# A minibinder against a Methanocella polyferredoxin

The starting design is a 64-residue minibinder that rests its strands against a patch of helices and loops on the 4(4Fe-4S) polyferredoxin of Methanocella.

Target: MARLTKNDNVCIHCHRCEAICTWAHESAFNPKRGRIIVDLEFPDVHKIRICIQCGRCADACPMDAFYQDFNLLTTSEQGIFRLDEDKCVGCGECVQVCPTNVLQFFPDIRMPRKCDFCLGEPQCVKYCPTHALSWALG

Starting design: PYEVEVIFKSPINAKELIIYSGDDIIFDMPVDVKVVKIYWESERKITKIKLIDENGKEIIILIN

Modelled complex:
């Protein structure tokens, strides 16, 4: 199974992962719109919030707007969950169920920004200077 | 918090992005990307944004 992992203890709060994430998806540096979130450490014990591809957002969607993309080479039965933007009605139910609280809803675009592991080439891992983020296939 | 938005007339093939507050660098990142827009929110006042392009040329944006 493809897996993005984190180590909060080595994160330096540089926000490079957020910046490159928005560039990879929107061609703009905008750390506030990242599909990965680096939070204040106190009182939250987790500095980095990442998508774990659990599928709870898909289960909660009343329009069945999330689908699994199996184009990434894996041995898992679980593909990468992605949003079909044509089906999304902007209800925000998916945000409420995200267990890592990483799924963000922006009022101006009225749909969630969902991490897709950059389809197997996660840019957040590539640009993390302390290797607080790791990527593994398998 | 302070907000800055920069929209470039043409994409810049950037090798580095640097954000300044006065003389202090508050963000820097080596990159290999085509930049069209920068939106940045910071607890510190942003005074300058620098991009270094693919030819090593500095592109400097001064912020009021």
């Amino acid at each position: 199974m493809a897996r993005l992992t984190k180590n909060d203890n080595v994160c330096i709060h540089c926000h490079r992962c957020e910046a490159i994430c928005t560039w990879a998806h929107e061609s703009a540096f905008n750390p506030k719109r990242g599909r990965i979130i680096v939070d204040l450490e106190f009182p939250d014990v987790h500095k980095i919030r990442i998508c774990i591809q659990c599928g709870r957002c898909a289960d909660a969607c009343p329009m069945d707007a999330f689908y699994q993309d199996f184009n990434l080479l894996t041995t898992s039965e679980q593909g990468i969950f992605r949003l079909d933007e044509d089906k999304c009605v902007g209800c925000g139910e998916c945000v409420q169920v995200c267990p890592t609280n990483v799924l963000q809803f922006f009022p101006d675009i009225r749909m969630p920004r969902k991490c897709d592991f950059c389809l197997g080439e996660p840019q957040c891992v590539k640009y993390c200077p302390t290797h607080a983020l790791s990527w593994a296939l398998g | 918090p302070y907000e800055v938005e920069v929209i470039f007339k043409s994409p810049i093939n950037a090798k580095e992005l640097i954000i300044y507050s006065g003389d202090d660098i508050i963000f820097d990142m080596p990159v290999d990307v085509k930049v069209v827009k920068i939106y940045w929110e910071s607890e510190r006042k942003i005074t300058k944004i620098k991009l270094i392009d693919e030819n090593g040329k500095e592109i400097i944006i001064l912020i009021n």

Every structure and outcome here comes from computer prediction, and none has been checked by experiment.

Binder strand 4 runs along a target loop, where K37 and Y39 form backbone hydrogen bonds with target F29. Binder L17, M29, V33, V35 and W40 gather around that same phenylalanine. On strand 3, binder F27, D28 and M29 meet target R16, and the loop that follows reaches target Y127 and W23. Each design below is made from the incumbent, the best design so far, and compared with it.

## Strand 4 and the target loop

The first design combines E3Y, V36I and E41L. Binder E3 has no steady partner on the target, V36 grazes target S27, and E41 lies against target K32. Predicted affinity falls, and the starting design stays. The model cannot place the variant with confidence. Losing a negative charge beside the lysine may matter, but the substitutions cannot be judged separately.

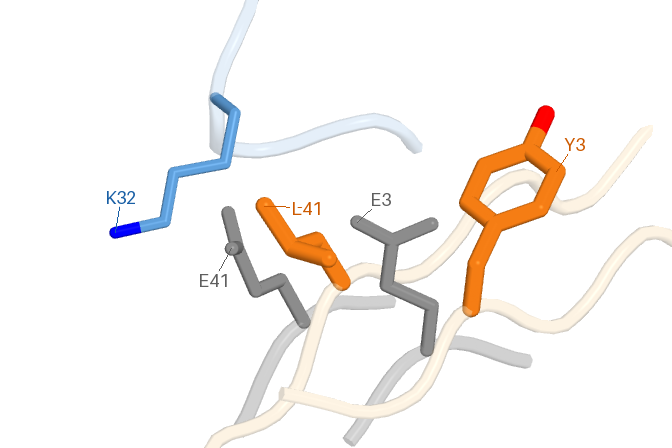
E41L and E3Y are shown with target K32, with old side chains in gray, new ones in orange and target residues in blue. Dashes in these pictures mark polar contacts in a single prediction; only those that persist from model to model count as bonds in the text.

K37E reverses the charge of a residue that touches target A28 and pairs with the backbone of target F29. The substitution is predicted to be tolerated, with no clear gain, and is not kept. Glutamate preserves both contacts, plausibly because backbone pairing depends little on side-chain charge. Elsewhere, binder V36 gains a backbone hydrogen bond to target S27, while binder D32 loses its bond to target Y127.

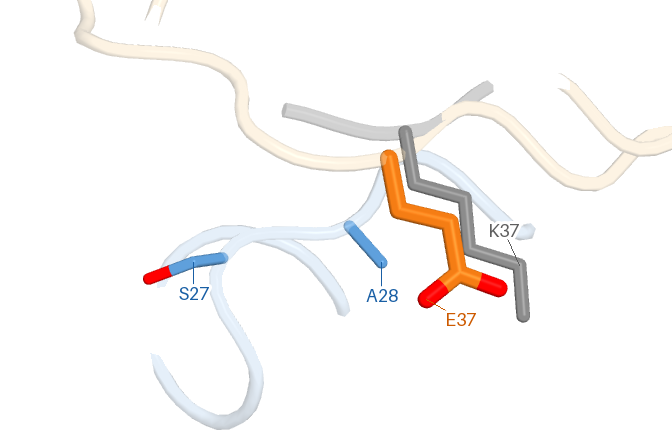
K37E is shown beside target S27 and A28.

The next design joins K37E with A14M and Y39R. Binder A14 sits in a loop with no steady target contact, while K37 and Y39 pair with target F29 and touch target A28 and N30, respectively. This is a better predicted binder, and all three substitutions pass into the new incumbent. M14 reaches target F29 as binder M29 loses touch with it, and E37 and R39 only skim the target loop. The new nonpolar contact or the arginine could be responsible; this comparison does not separate them.

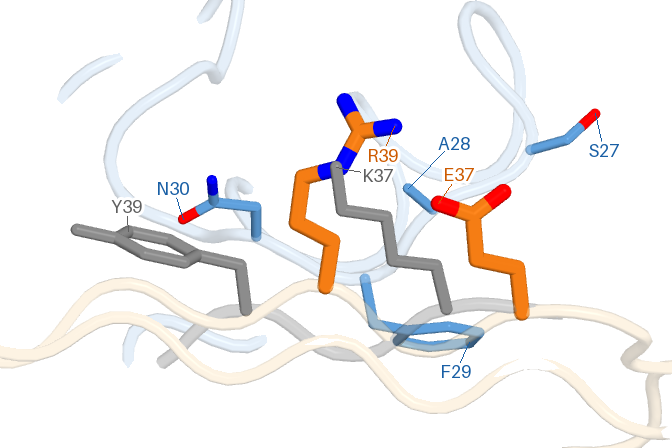
Y39R and K37E are shown along target S27, A28, F29 and N30.

## Strand 3 and the adjoining loop

F27S, M29N and E37T come together. In the incumbent, F27 rests on target R16 and A19, M29 lies against target R16, I20 and Y127, and E37 brushes the target loop. The design is far less likely to bind, by the model, and is dropped. No reliable placement emerges. Exchanging large nonpolar side chains for smaller polar ones probably strips strand 3 of useful surface, though no single substitution can be blamed.

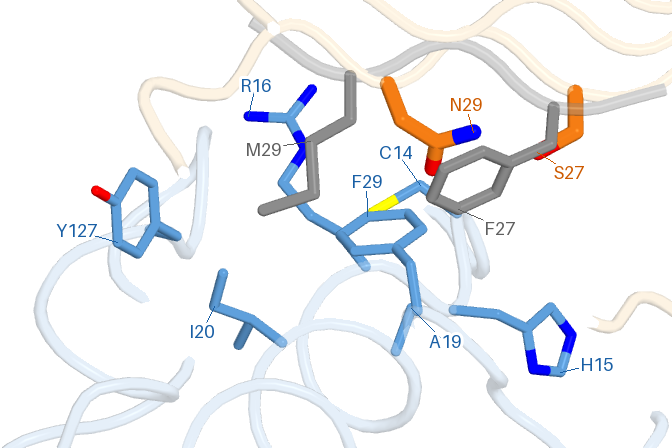
M29N and F27S are shown with target residues including R16, A19, I20 and Y127.

D32Y replaces a loop aspartate that has a backbone hydrogen bond with target Y127. It is expected to reduce affinity, so the aspartate stays. The new tyrosine makes only glancing contact with target Y127 and the bond is gone, although binder R39 gains backbone pairing with target F29. Aspartate may support a loop shape that the bulky ring does not.

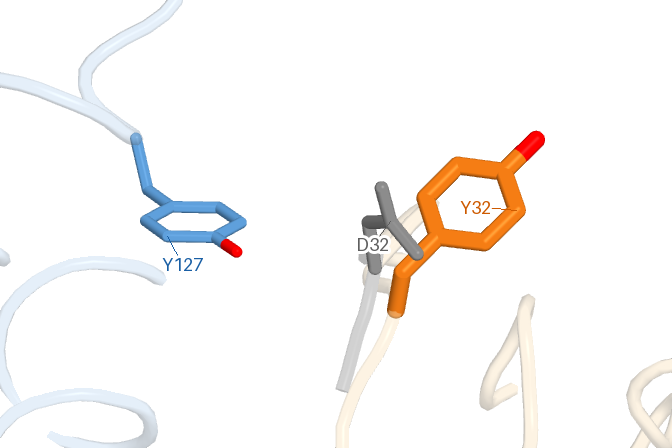
D32Y is shown next to target Y127.

D28T alters a strand 3 residue linked to target R16 by a backbone hydrogen bond. Predicted affinity is about level, and the incumbent stands. Threonine keeps the bond, which suggests that the negative charge is dispensable here. Binder E37 and R39 gain backbone pairing with target F29, while binder E43 loses a salt bridge to target K32, and these shifts may offset each other.

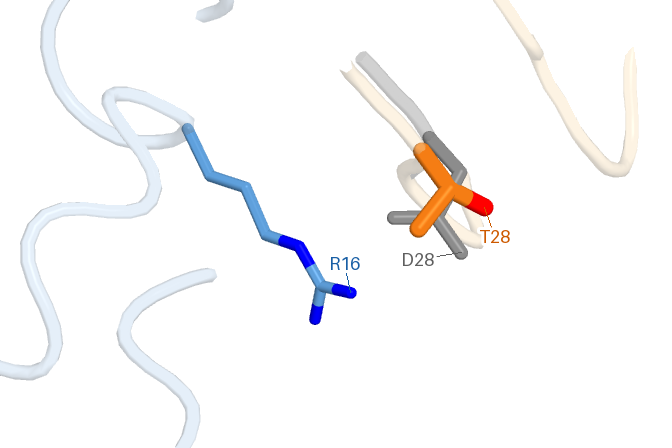
D28T is shown with target R16.

## Around target F29

L17F puts an aromatic ring on strand 2, where leucine touches target F29. Predicted affinity rises, and this design becomes the incumbent. F17 meets the same phenylalanine, perhaps with a closer fit between the rings. Its neighbors adjust too: binder M29 trades target I20 for F29, and binder V36 settles against target S27 with a backbone hydrogen bond. Binder F27 loses target A19, and binder V31 loses target F29.

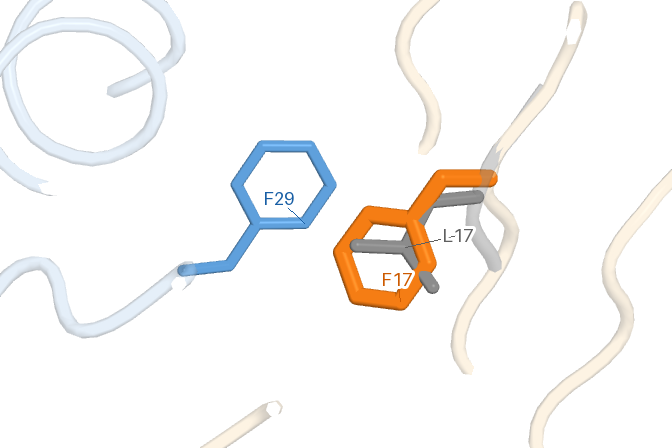
L17F is shown against target F29.

R39Y restores the original tyrosine where the incumbent's arginine now pairs with the backbone of target F29 and touches target N30. The result is a poorer predicted binder, so R39 remains. Tyrosine makes the same local contacts, but binder M29, V35 and W40 all lose target F29, while V31 gains it. Arginine's advantage may therefore lie in how the surrounding nonpolar residues settle.

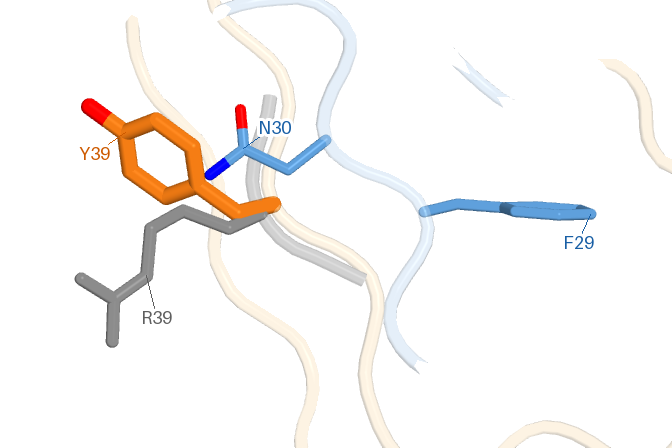
R39Y is shown with target F29 and N30.

Another design combines R39Y with F17L and V33K. All three outgoing residues contact target F29, with V33 also touching target W23 and R39 touching target N30. Predicted affinity falls sharply, and none is kept. L17 and Y39 hold the existing contacts and Y39 adds target K32, but K33 retains only target W23, and binder V31 loses target Y127. The reversions are each unfavorable in single comparisons, and a charge between aromatic residues may add to the cost.

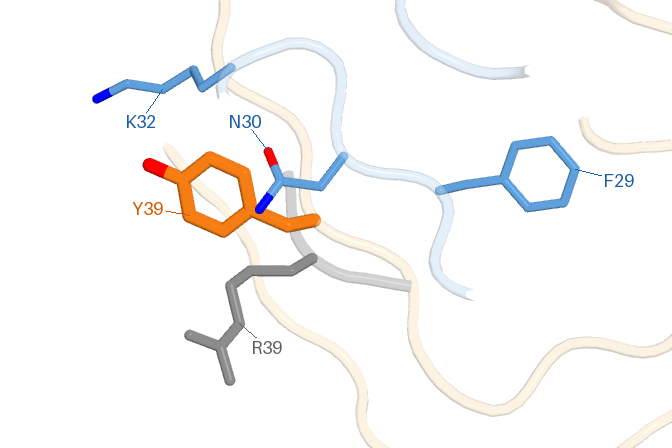
R39Y is shown with target F29, N30 and K32.

## Nonpolar contacts across the sheet

F27L exchanges the ring lying against target R16 for a smaller, branched side chain. It is predicted to be severely damaging, and F27 stays. Leucine still touches the arginine, but binder M14 and M29 lose target F29, and binder V31 moves from target Y127 to F29. An aromatic face can attract arginine's flat, positively charged end, so a likely reading is that nonpolar character alone is insufficient here.

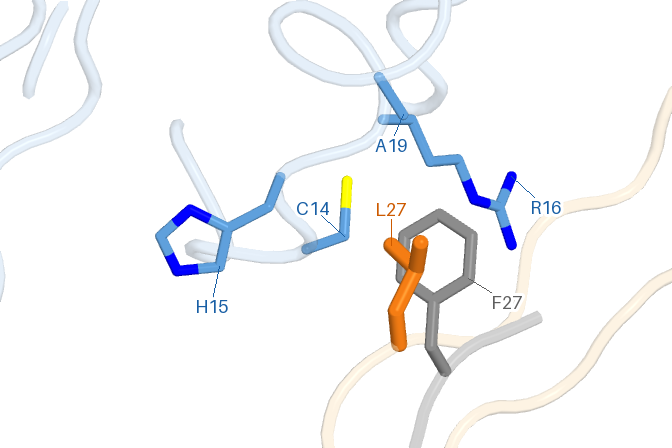
F27L is shown among target C14, H15, R16 and A19.

F17M, V35L and V36I keep their positions nonpolar while changing their shapes. Binder F17 and V35 contact target F29, and V36 both touches target S27 and pairs with its backbone. By the model, this design is less likely to bind, and it is set aside. Those contacts all survive, and L35 even adds target A28, so the contacts do not explain the decline. Loss of the ring at position 17 is one possibility.

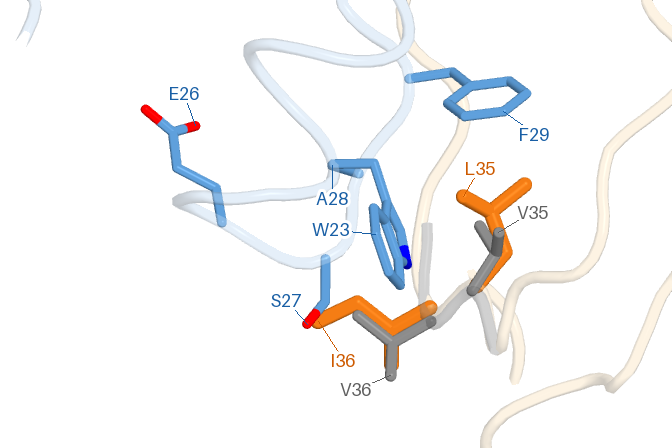
V35L and V36I are shown with target W23, E26, S27, A28 and F29.

W40R replaces the strand 4 tryptophan that nestles against target A19, F29 and P31. Predicted affinity falls steeply, leaving the incumbent in place. The model finds no dependable arrangement for the complex. These target residues offer a nonpolar surface, which probably suits a broad indole ring much better than a flexible, charged side chain.

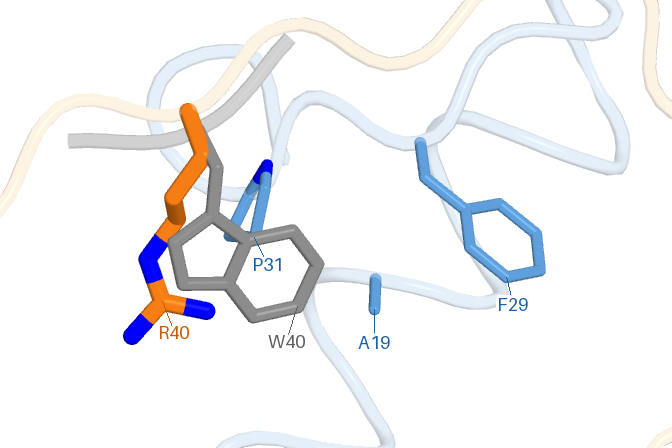
W40R is shown with target A19, F29 and P31.

The next design carries F17Y, M29A and V36I. Beforehand, F17 touches target F29, M29 spans target R16, F29 and Y127, and V36 pairs with target S27. It is a much poorer predicted binder and is discarded. Its position on the target is uncertain. Alanine lacks methionine's reach, and tyrosine brings a hydroxyl into a nonpolar cluster; either could contribute, as could the larger residue at position 36.

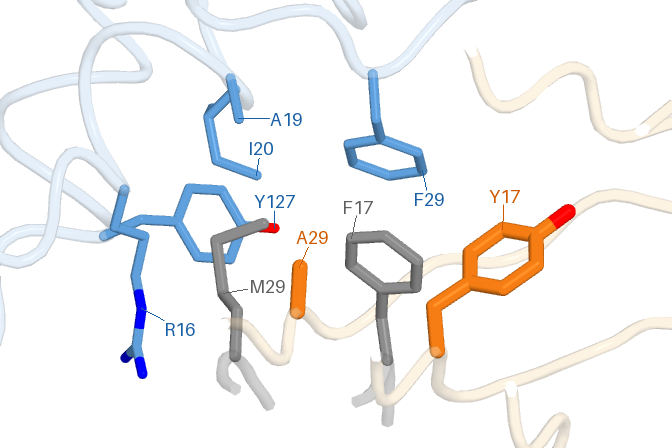
M29A and F17Y are shown with target R16, A19, I20, F29 and Y127.

F27S, this time alone, removes the ring beside target R16. The substitution is expected to reduce affinity greatly and is not carried forward. No trustworthy bound structure results. Together with F27L, this suggests that the position depends on a large aromatic side chain, since neither a small polar residue nor an aliphatic one stands in for it.

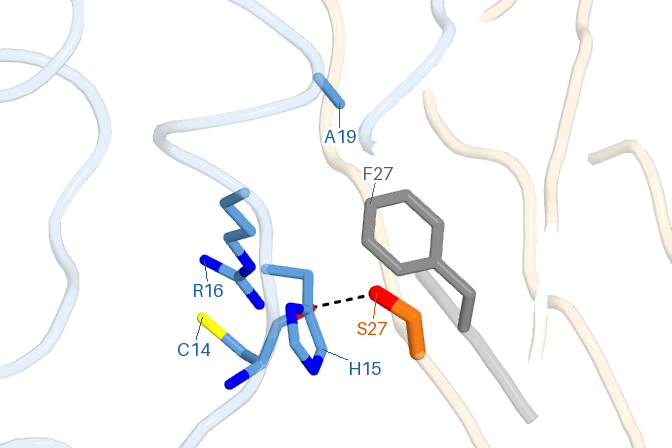
F27S is shown among target C14, H15, R16 and A19.

V31F enlarges a loop residue that rests against target Y127. The model makes this design far less likely to bind, so valine stays. F31 contacts target F29 instead, while binder F17 and M29 lose that residue and binder V36 loses its backbone bond to target S27. The added ring seems to compete for space that its neighbors already use.

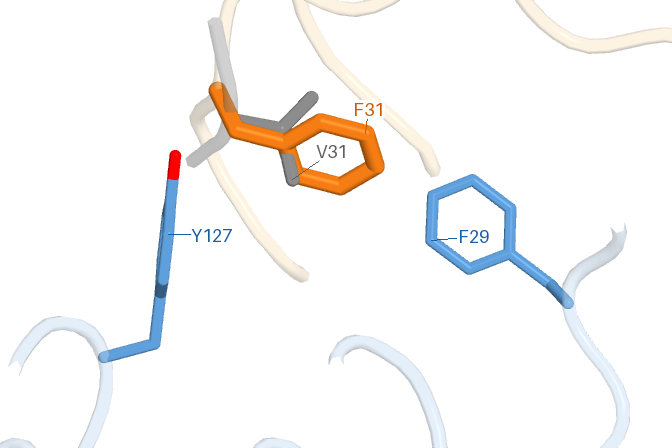
V31F is shown with target F29 and Y127.

F17S, R39Y and W40F all change neighbors of target F29. Binder R39 also touches target N30, and W40 also covers target A19 and P31. The combination is predicted to be highly damaging, and the incumbent holds. The variant cannot be placed reliably. Smaller side chains at 17 and 40 probably leave the target phenylalanine less covered, adding to the cost seen for R39Y alone.

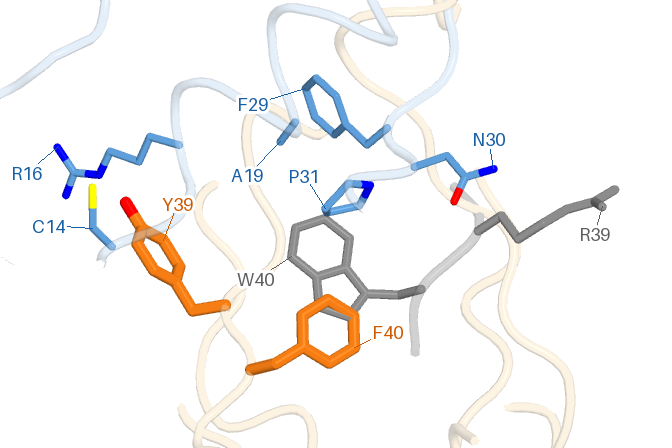
W40F and R39Y are shown near target A19, F29, N30 and P31, with the variant laid onto the earlier design's pose.

## Beside target R16

D28S replaces an aspartate that, in this incumbent, has both a backbone hydrogen bond and a salt bridge with target R16. It is expected to enhance affinity greatly, and the design becomes the incumbent. Serine keeps the hydrogen bond and gives up the salt bridge. Binder M29 gains target I20, binder V31 and V36 gain target F29 as M14 and V33 lose it, and V31 leaves target Y127.

Charge removal alone is a doubtful explanation, because threonine makes little difference, albeit in an earlier incumbent. A small, unbranched residue may let the strand settle more favorably, though the contacts do not establish this.

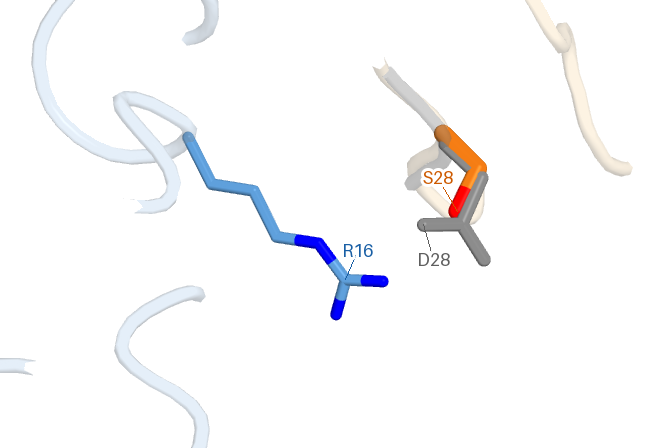
D28S is shown beside target R16.

## The whole interface

The best design overall carries A14M, L17F, D28S, K37E and Y39R. It is a far better predicted binder than the starting design, and its interface is modelled with confidence.

Final design: PYEVEVIFKSPINMKEFIIYSGDDIIFSMPVDVKVVEIRWESERKITKIKLIDENGKEIIILIN

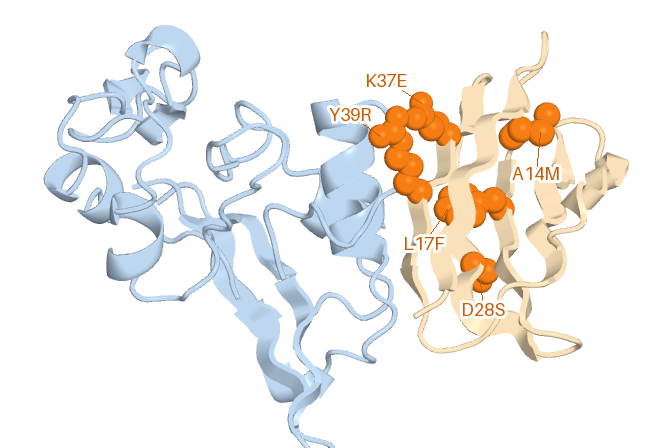
The final complex is shown with the target in pale blue, the binder in pale orange and the side chains that differ from the start as orange spheres.

The predictions favor a binder that surrounds target F29 with nonpolar side chains while pairing a strand with its backbone. Phenylalanine is preferred to leucine at binder position 17, and W40 covers target A19, F29 and P31. Binder M29, V31, V36 and I38 complete the cluster, with V33 against target W23. Binder positions 37 and 39 supply the backbone pairing: 37 accepts lysine or glutamate, whereas 39 does better with arginine than tyrosine.

At target R16, the predictions favor an aromatic ring at binder position 27 and serine at 28, with no need for a salt bridge. They argue against removing that ring, putting arginine at 40, or adding bulky aromatics at loop positions 31 and 32. Shortening binder M29 and placing a charge at 33 also look unfavorable, although that evidence comes only from combined substitutions.